Q: The target is a thiol-disulfide isomerase/thioredoxin from Microbacteriaceae.

Target sequence: MTNETTSSGRTGATASGAIENDTTSAESQPTVLFFSSSFCDPCATARNTLDQVSKLVSHVRYAELDVARHSDEAERAGIVSTPTIVIVAANGDEIFRAQGAPTVNQMLVALAKAV

Starting minibinder: SRKKLIMEGIEYVLENPFDPKDYKGYIELMELIVEEIEERRGEDEELKRLLIKFSQLKAAFENFENMSEEDARELYDIARDGLKEFREWLKRNN

Folding the sequences together gives this model.
Amino acid sequence: MTNETTSSGRTGATASGAIENDTTSAESQPTVLFFSSSFCDPCATARNTLDQVSKLVSHVRYAELDVARHSDEAERAGIVSTPTIVIVAANGDEIFRAQGAPTVNQMLVALAKAV
Amino acid sequence: SRKKLIMEGIEYVLENPFDPKDYKGYIELMELIVEEIEERRGEDEELKRLLIKFSQLKAAFENFENMSEEDARELYDIARDGLKEFREWLKRNN
């Protein structure tokens, strides 16, 4: 039902379904964490926003994390509803969080801030 | 030279009040900076971060016409801080 939703990046990087502490060659790249669930009507809007953002900016890691499949990550991040979008700077600091679907412009500003 | 154009553009932006009608000039300045950084091909970690930051700023300014006044002001502040950072990097490395 929620198959094949893990390929949202355009940089050729494959999200492994969850964000791990991989700090290899991209120490400055922010990460966008999109926490989603099945049967979540507003998640489609958020996904569309992130798809648009991914076409406008590069050097960003994107990961969609279904909260049922990634319950440990969702719990550690304090996720209480879906969709929730979190932006983490390369140093691990959370610099943006929104419940619901942010706008493309909100995402662009937050990403510029995250670097 | 591109470096000279960059420094003149940075000084203009830092010495003048925000004017949203000039956003295309900001796009051009950001592009010059990205090109300058890409040509240096260094391993400088601060420069790698600045490349990403200016790439993000350029993308945001390319969408400037659709921004609320509040988002546009925040973007300008972020851009100004980034330009100060690159100016200082250039002073240390040139």
């Amino acid at each position: 039902m929620t198959n094949e939703t893990t390929s949202s990046g355009r940089t050729g990087a494959t999200a492994s379904g969850a964000i791990e502490n991989d700090t290899t060659s991209a120490e400055s790249q922010p990460t966008v964490l999109f926490f989603s669930s099945s049967f979540c009507d507003p998640c489609a809007t958020a996904r569309n926003t992130l798809d648009q953002v991914s076409k406008l900016v590069s050097h960003v890691r994107y990961a969609e994390l279904d909260v049922a499949r990634h319950s440990d990550e969702a719990e550690r991040a304090g996720i209480v509803s879906t969709p929730t979008i979190v932006i983490v700077a390369a140093n691990g600091d959370e610099i943006f969080r929104a419940q619901g679907a942010p706008t493309v412009n909100q995402m662009l500003v937050a990403l510029a801030k995250a670097v | 030279s591109r470096k000279k154009l960059i420094m003149e553009g940075i000084e203009y932006v830092l010495e003048n009040p925000f004017d949203p009608k000039d956003y295309k000039g900001y796009i051009e300045l950001m592009e010059l900076i990205v090109e300058e950084i890409e040509e240096r091909r260094g391993e400088d970690e601060e420069l790698k971060r600045l490349l990403i930051k200016f790439s993000q700023l350029k993308a945001a300014f390319e969408n400037f016409e659709n921004m609320s006044e509040e988002d546009a002001r925040e973007l300008y502040d972020i851009a100004r801080d980034g330009l100060k950072e690159f100016r200082e990097w250039l002073k240390r490395n040139n």

A: All structures and effects on binding described here are computed predictions, not measurements.

Q: What does the binder mutation A60→L do?

A: It is predicted to weaken binding. A60, in helix 3, rests against target L108, and with leucine the binder has no reliable placement. The larger side chain may need more room than this spot offers.

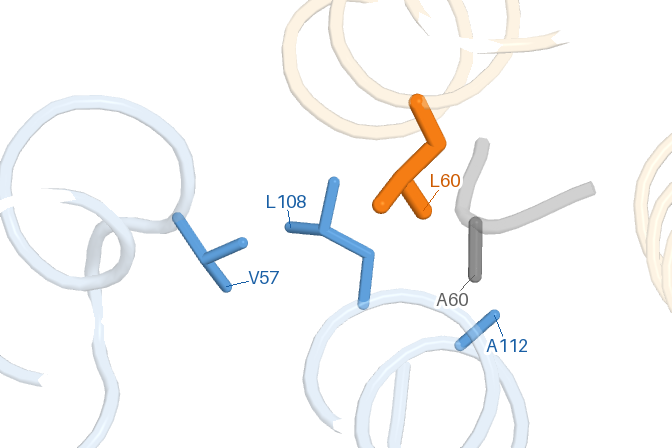
A60→L near target V57, L108 and A112, with the old side chain gray, the new one orange and target residues blue. Only one of the repeated predictions is pictured each time, with dashes for its possible hydrogen bonds; some don't hold up in repeat predictions, and the text doesn't count them.

Q: What about R49→S, in the same helix?

A: Predicted affinity falls. Binder R49 lies against target S28 and V115 and hydrogen-bonds to the V115 backbone. The variant's position on the target is uncertain, but serine is probably too short to do the same job.

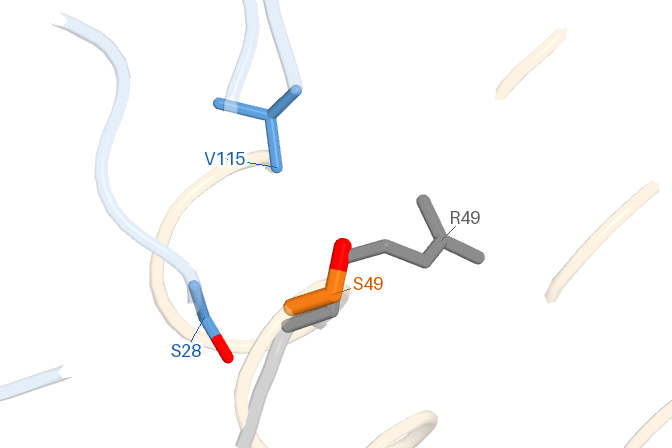
R49→S with target S28 and V115.

Q: And Y76→H, in helix 4?

A: It is predicted to be damaging. Binder Y76 has no consistent contact with the target, and the variant has no dependable bound arrangement, so contacts do not explain this result.

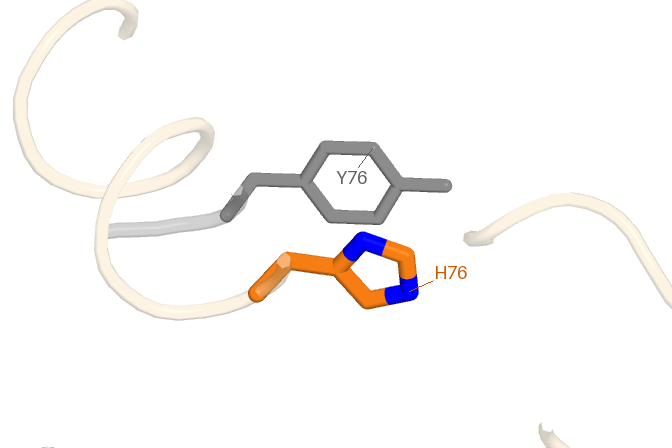
Y76→H, with no target residue close enough to show.

Q: How does E74→V fare?

A: Predicted affinity decreases. Binder E74, in helix 4, touches target V109 and forms a salt bridge with target K113. Valine cannot pair with that positive charge, which may be why the modelled complex becomes uncertain.

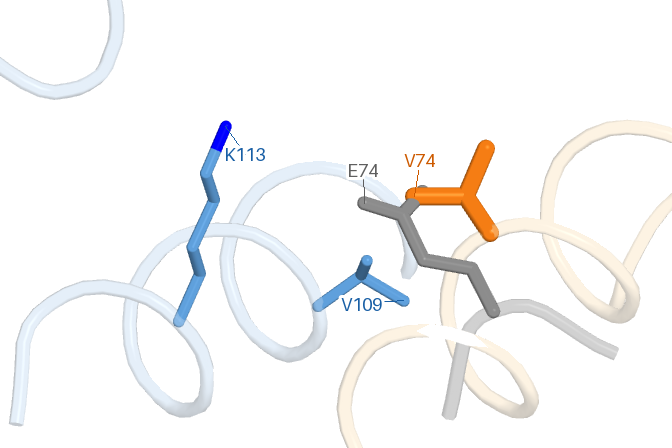
E74→V with target V109 and K113.

Q: And E74→L?

A: This is also predicted to weaken binding, again leaving the placement unresolved. Leucine is longer than valine but equally uncharged. Together, the two trials suggest that hydrophobic contact with target V109 cannot replace the salt bridge.

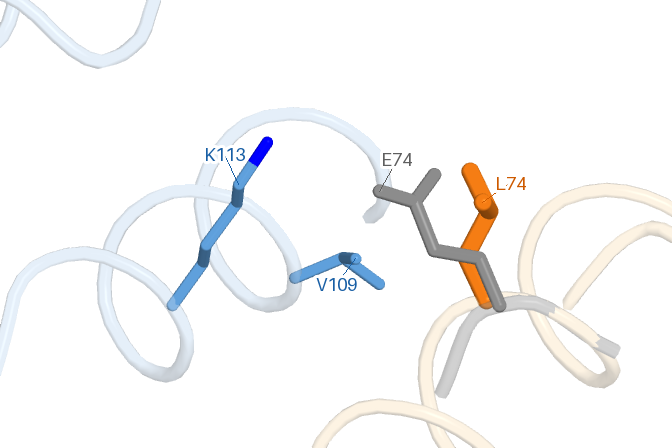
E74→L with target V109 and K113.

Q: What happens with K53→Y, in helix 3?

A: Predicted affinity falls. Binder K53 lies along target V115 and hydrogen-bonds to the backbones of A112 and V115. No trustworthy arrangement emerges for tyrosine, whose rigid ring may reach those backbone groups less readily than a flexible lysine.

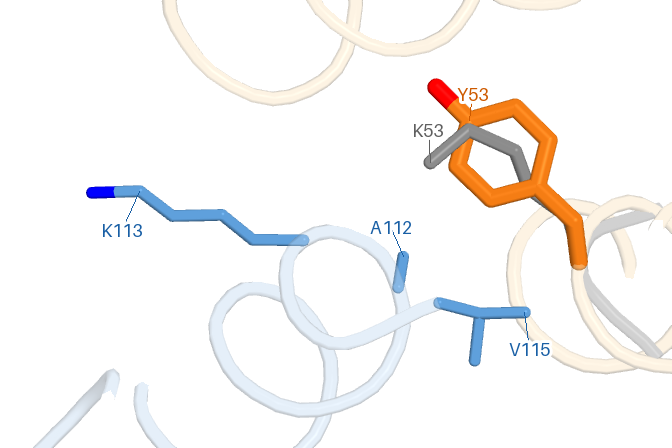
K53→Y laid onto the earlier design's pose, with target A112, K113 and V115.

Q: What about its neighbor, with I52→Y?

A: The mutation is predicted to be damaging. Binder I52 nestles against target S28, H59 and V115, whereas the tyrosine variant cannot be placed with confidence. A large ring may suit this space poorly.

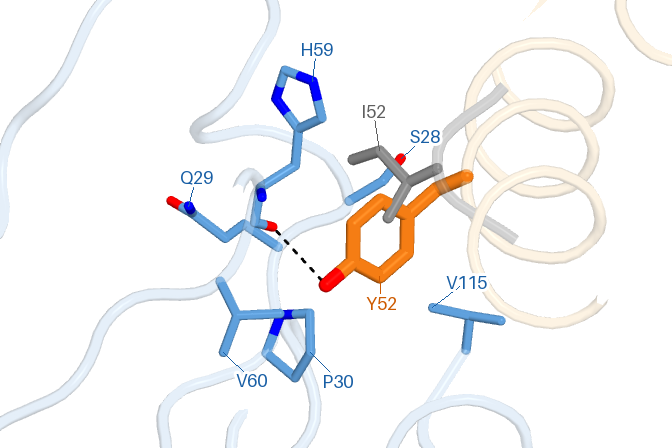
I52→Y among target S28, P30, H59 and V115.

Q: And I52→L?

A: Predicted affinity decreases, and the binding geometry is again in doubt. Leucine matches isoleucine in size and hydrophobicity but branches differently. Since both replacements do worse, isoleucine's particular shape seems to matter here.

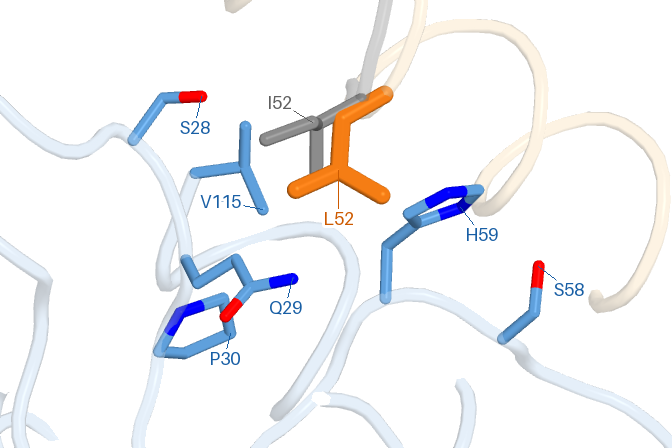
I52→L among target S28, P30, H59 and V115.

Q: What does I78→V do in helix 4?

A: It is predicted to be tolerated, with little change. Valine touches target A112 and K113 just as isoleucine does, so the extra methyl group appears dispensable. The starting design remains the baseline.

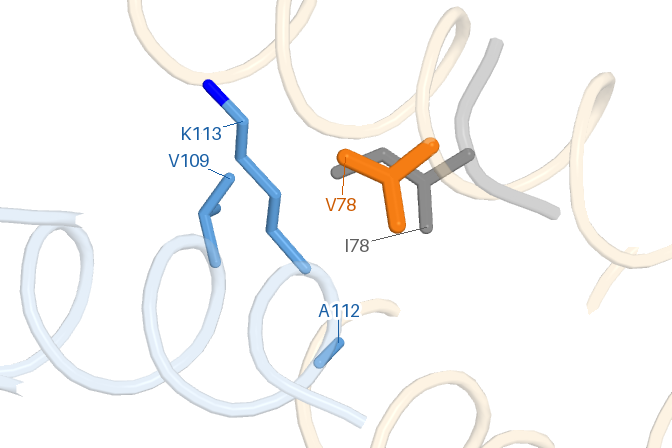
I78→V with target V109, A112 and K113.

Q: How about F18→H, in a binder loop?

A: Predicted affinity rises sharply, and this becomes the baseline. Neither phenylalanine nor the more polar histidine makes steady contact with the target. The effect could act through the binder's own fold, but the contacts offer no explanation.

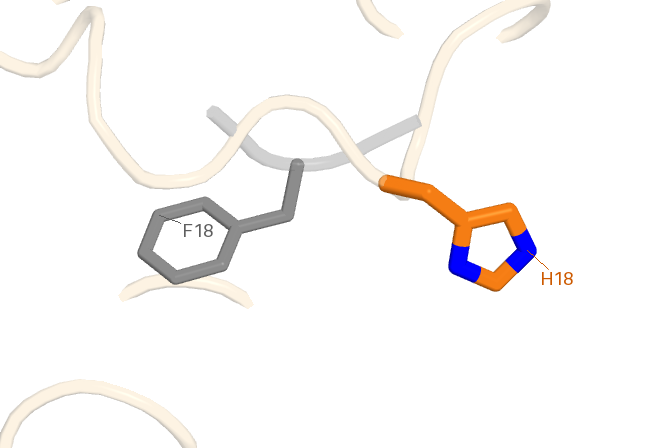
F18→H, with no target residue close enough to show.

Q: With H18 in place, what does K3→R do?

A: It is predicted to strengthen binding and is carried forward. This helix 1 position stays positively charged, and neither residue consistently touches the target. Elsewhere, binder Q56 loses a contact with target V57, and binder E45 comes near target E27, a like charge. Neither shift accounts for the gain.

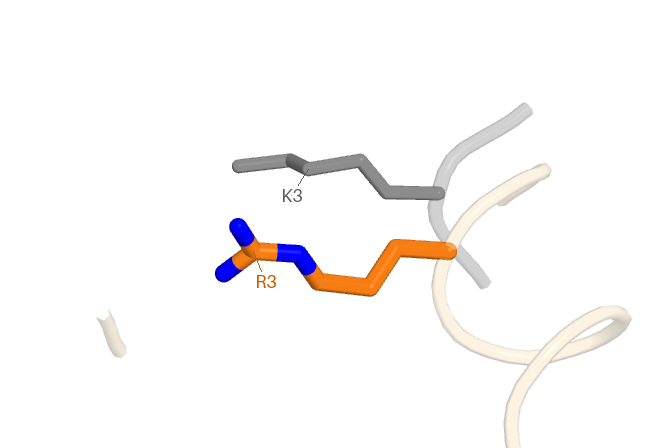
K3→R, with no target residue close enough to show.

Q: What about Q56→F, in helix 3?

A: Predicted affinity increases greatly, and F56 joins the baseline. Glutamine touches target L111 and A112 and hydrogen-bonds to the backbone of target S58. Phenylalanine gives up that bond but keeps both contacts and adds target P30, V57, V60 and V115. These residues form a nonpolar pocket, and filling it with a ring probably outweighs the lost hydrogen bond.

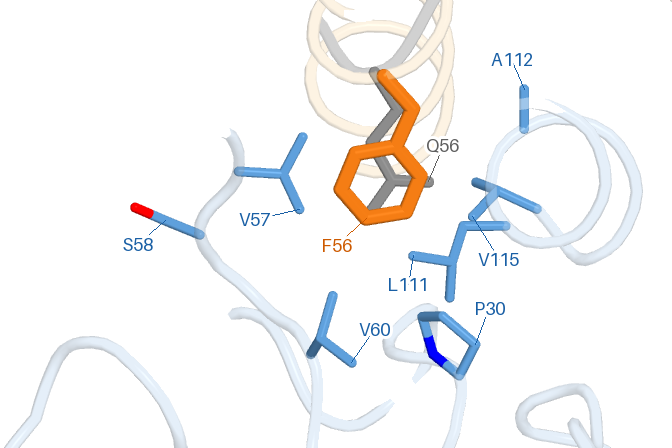
Q56→F among target P30, V57, V60, L111, A112 and V115.

Q: And F56→Y?

A: Predicted affinity is essentially unchanged. Tyrosine keeps the ring's contacts, also touches target S58, and hydrogen-bonds to the backbones of target S58 and H59. Those bonds may only repay the cost of taking a hydroxyl out of water. The baseline keeps F56.

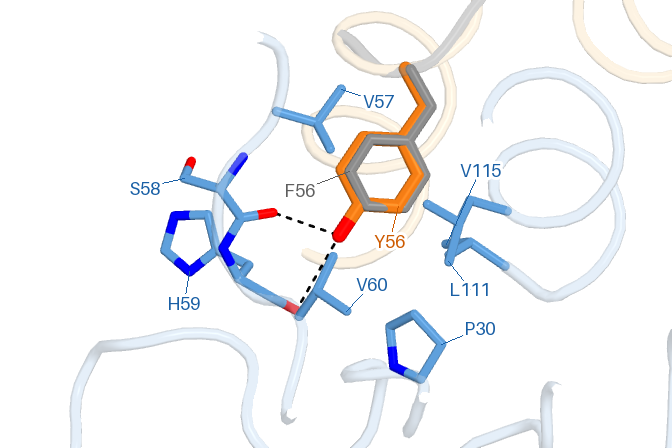
F56→Y among target P30, V57, S58, H59, V60, L111 and V115.

Q: What does A60→L do on this baseline?

A: It is predicted to weaken binding severely. Leucine keeps alanine's contact with target L108 and also reaches V109. However, binder L57 loses target A112, and binder M67 and L75 both lose target V109. The added bulk seems to prop the surfaces apart, which fits the earlier trial at this position.

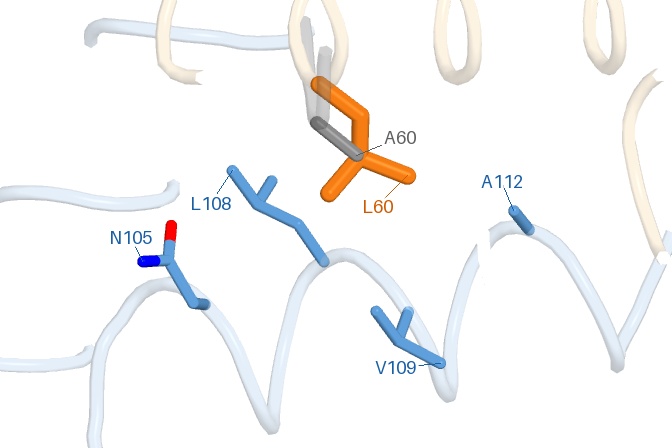
A60→L with target N105, L108, V109 and A112.

Q: How does F86→L fare, in helix 4?

A: It is predicted to be tolerated, with no clear gain or loss. Both side chains are hydrophobic, and neither has a lasting contact with the target. F86 stays.

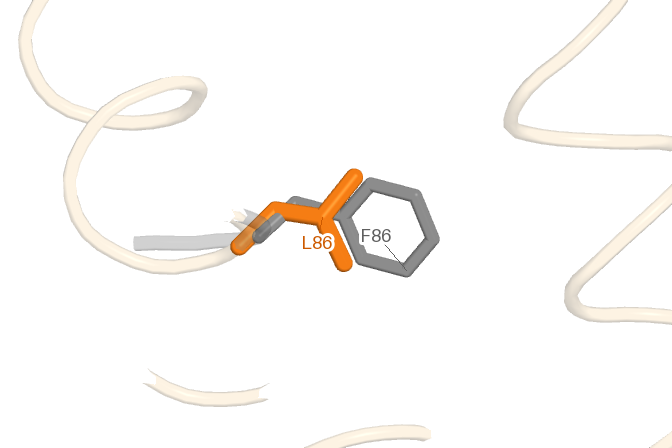
F86→L, with no target residue close enough to show.

Q: And L57→E, in helix 3?

A: Predicted affinity falls. Binder L57 sits against target A112, which glutamate only grazes, and binder L75 loses its contact with target V109. A charged group probably makes a poor partner for this nonpolar surface.

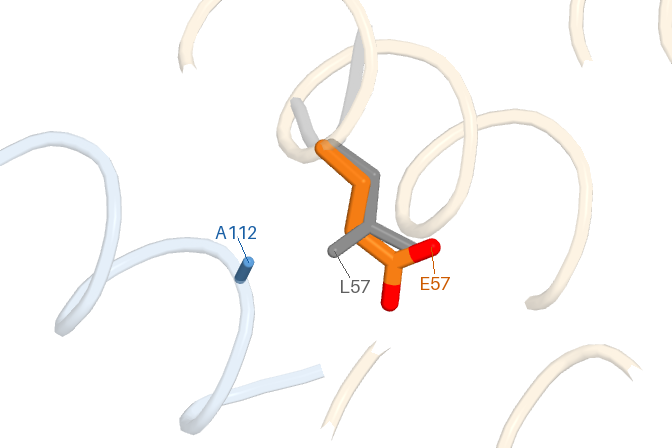
L57→E with target A112.

Q: Which design is best overall?

A: The one carrying F18→H, K3→R and Q56→F. Its predicted affinity is far higher than the starting design's, and its interface is modelled with confidence.

Final sequence: SRRKLIMEGIEYVLENPHDPKDYKGYIELMELIVEEIEERRGEDEELKRLLIKFSFLKAAFENFENMSEEDARELYDIARDGLKEFREWLKRNN

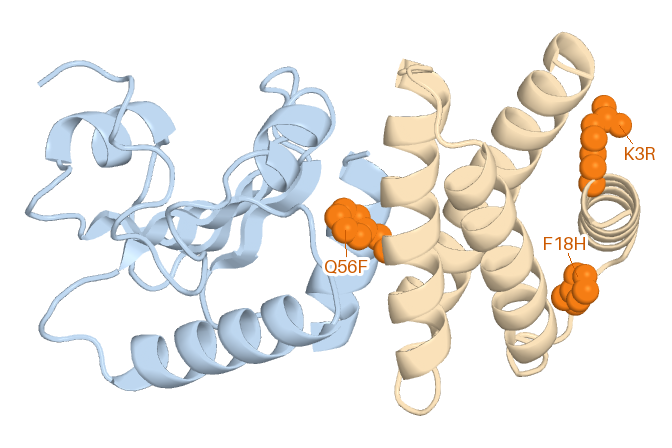
The final complex, with the target pale blue, the binder pale orange and side chains that differ from the start as orange spheres.

Q: What does this target want from a binder?

A: The predictions favor binder helices 3 and 4 covering the target's last helix and nearby loops. Binder position 56 takes an aromatic ring, phenylalanine or tyrosine, in the pocket of target P30, V57, V60, L111, A112 and V115. Around it, they favor isoleucine at 52, hydrophobic leucine at 57, small alanine at 60, and isoleucine or valine at 78.

Binder R49 and K53 supply hydrogen bonds to the target's backbone, and E74 pairs with target K113. Binder N63 hydrogen-bonds to target N105, and M67 and L75 cover target V109, though these positions are not varied. Away from the interface, H18, R3 and Y76 are preferred for reasons the contacts do not reveal.

The changes to avoid, by these predictions, are bulk at 60, a negative charge at 57, a different shape at 52, and losing the long charged side chains at 49, 53 and 74.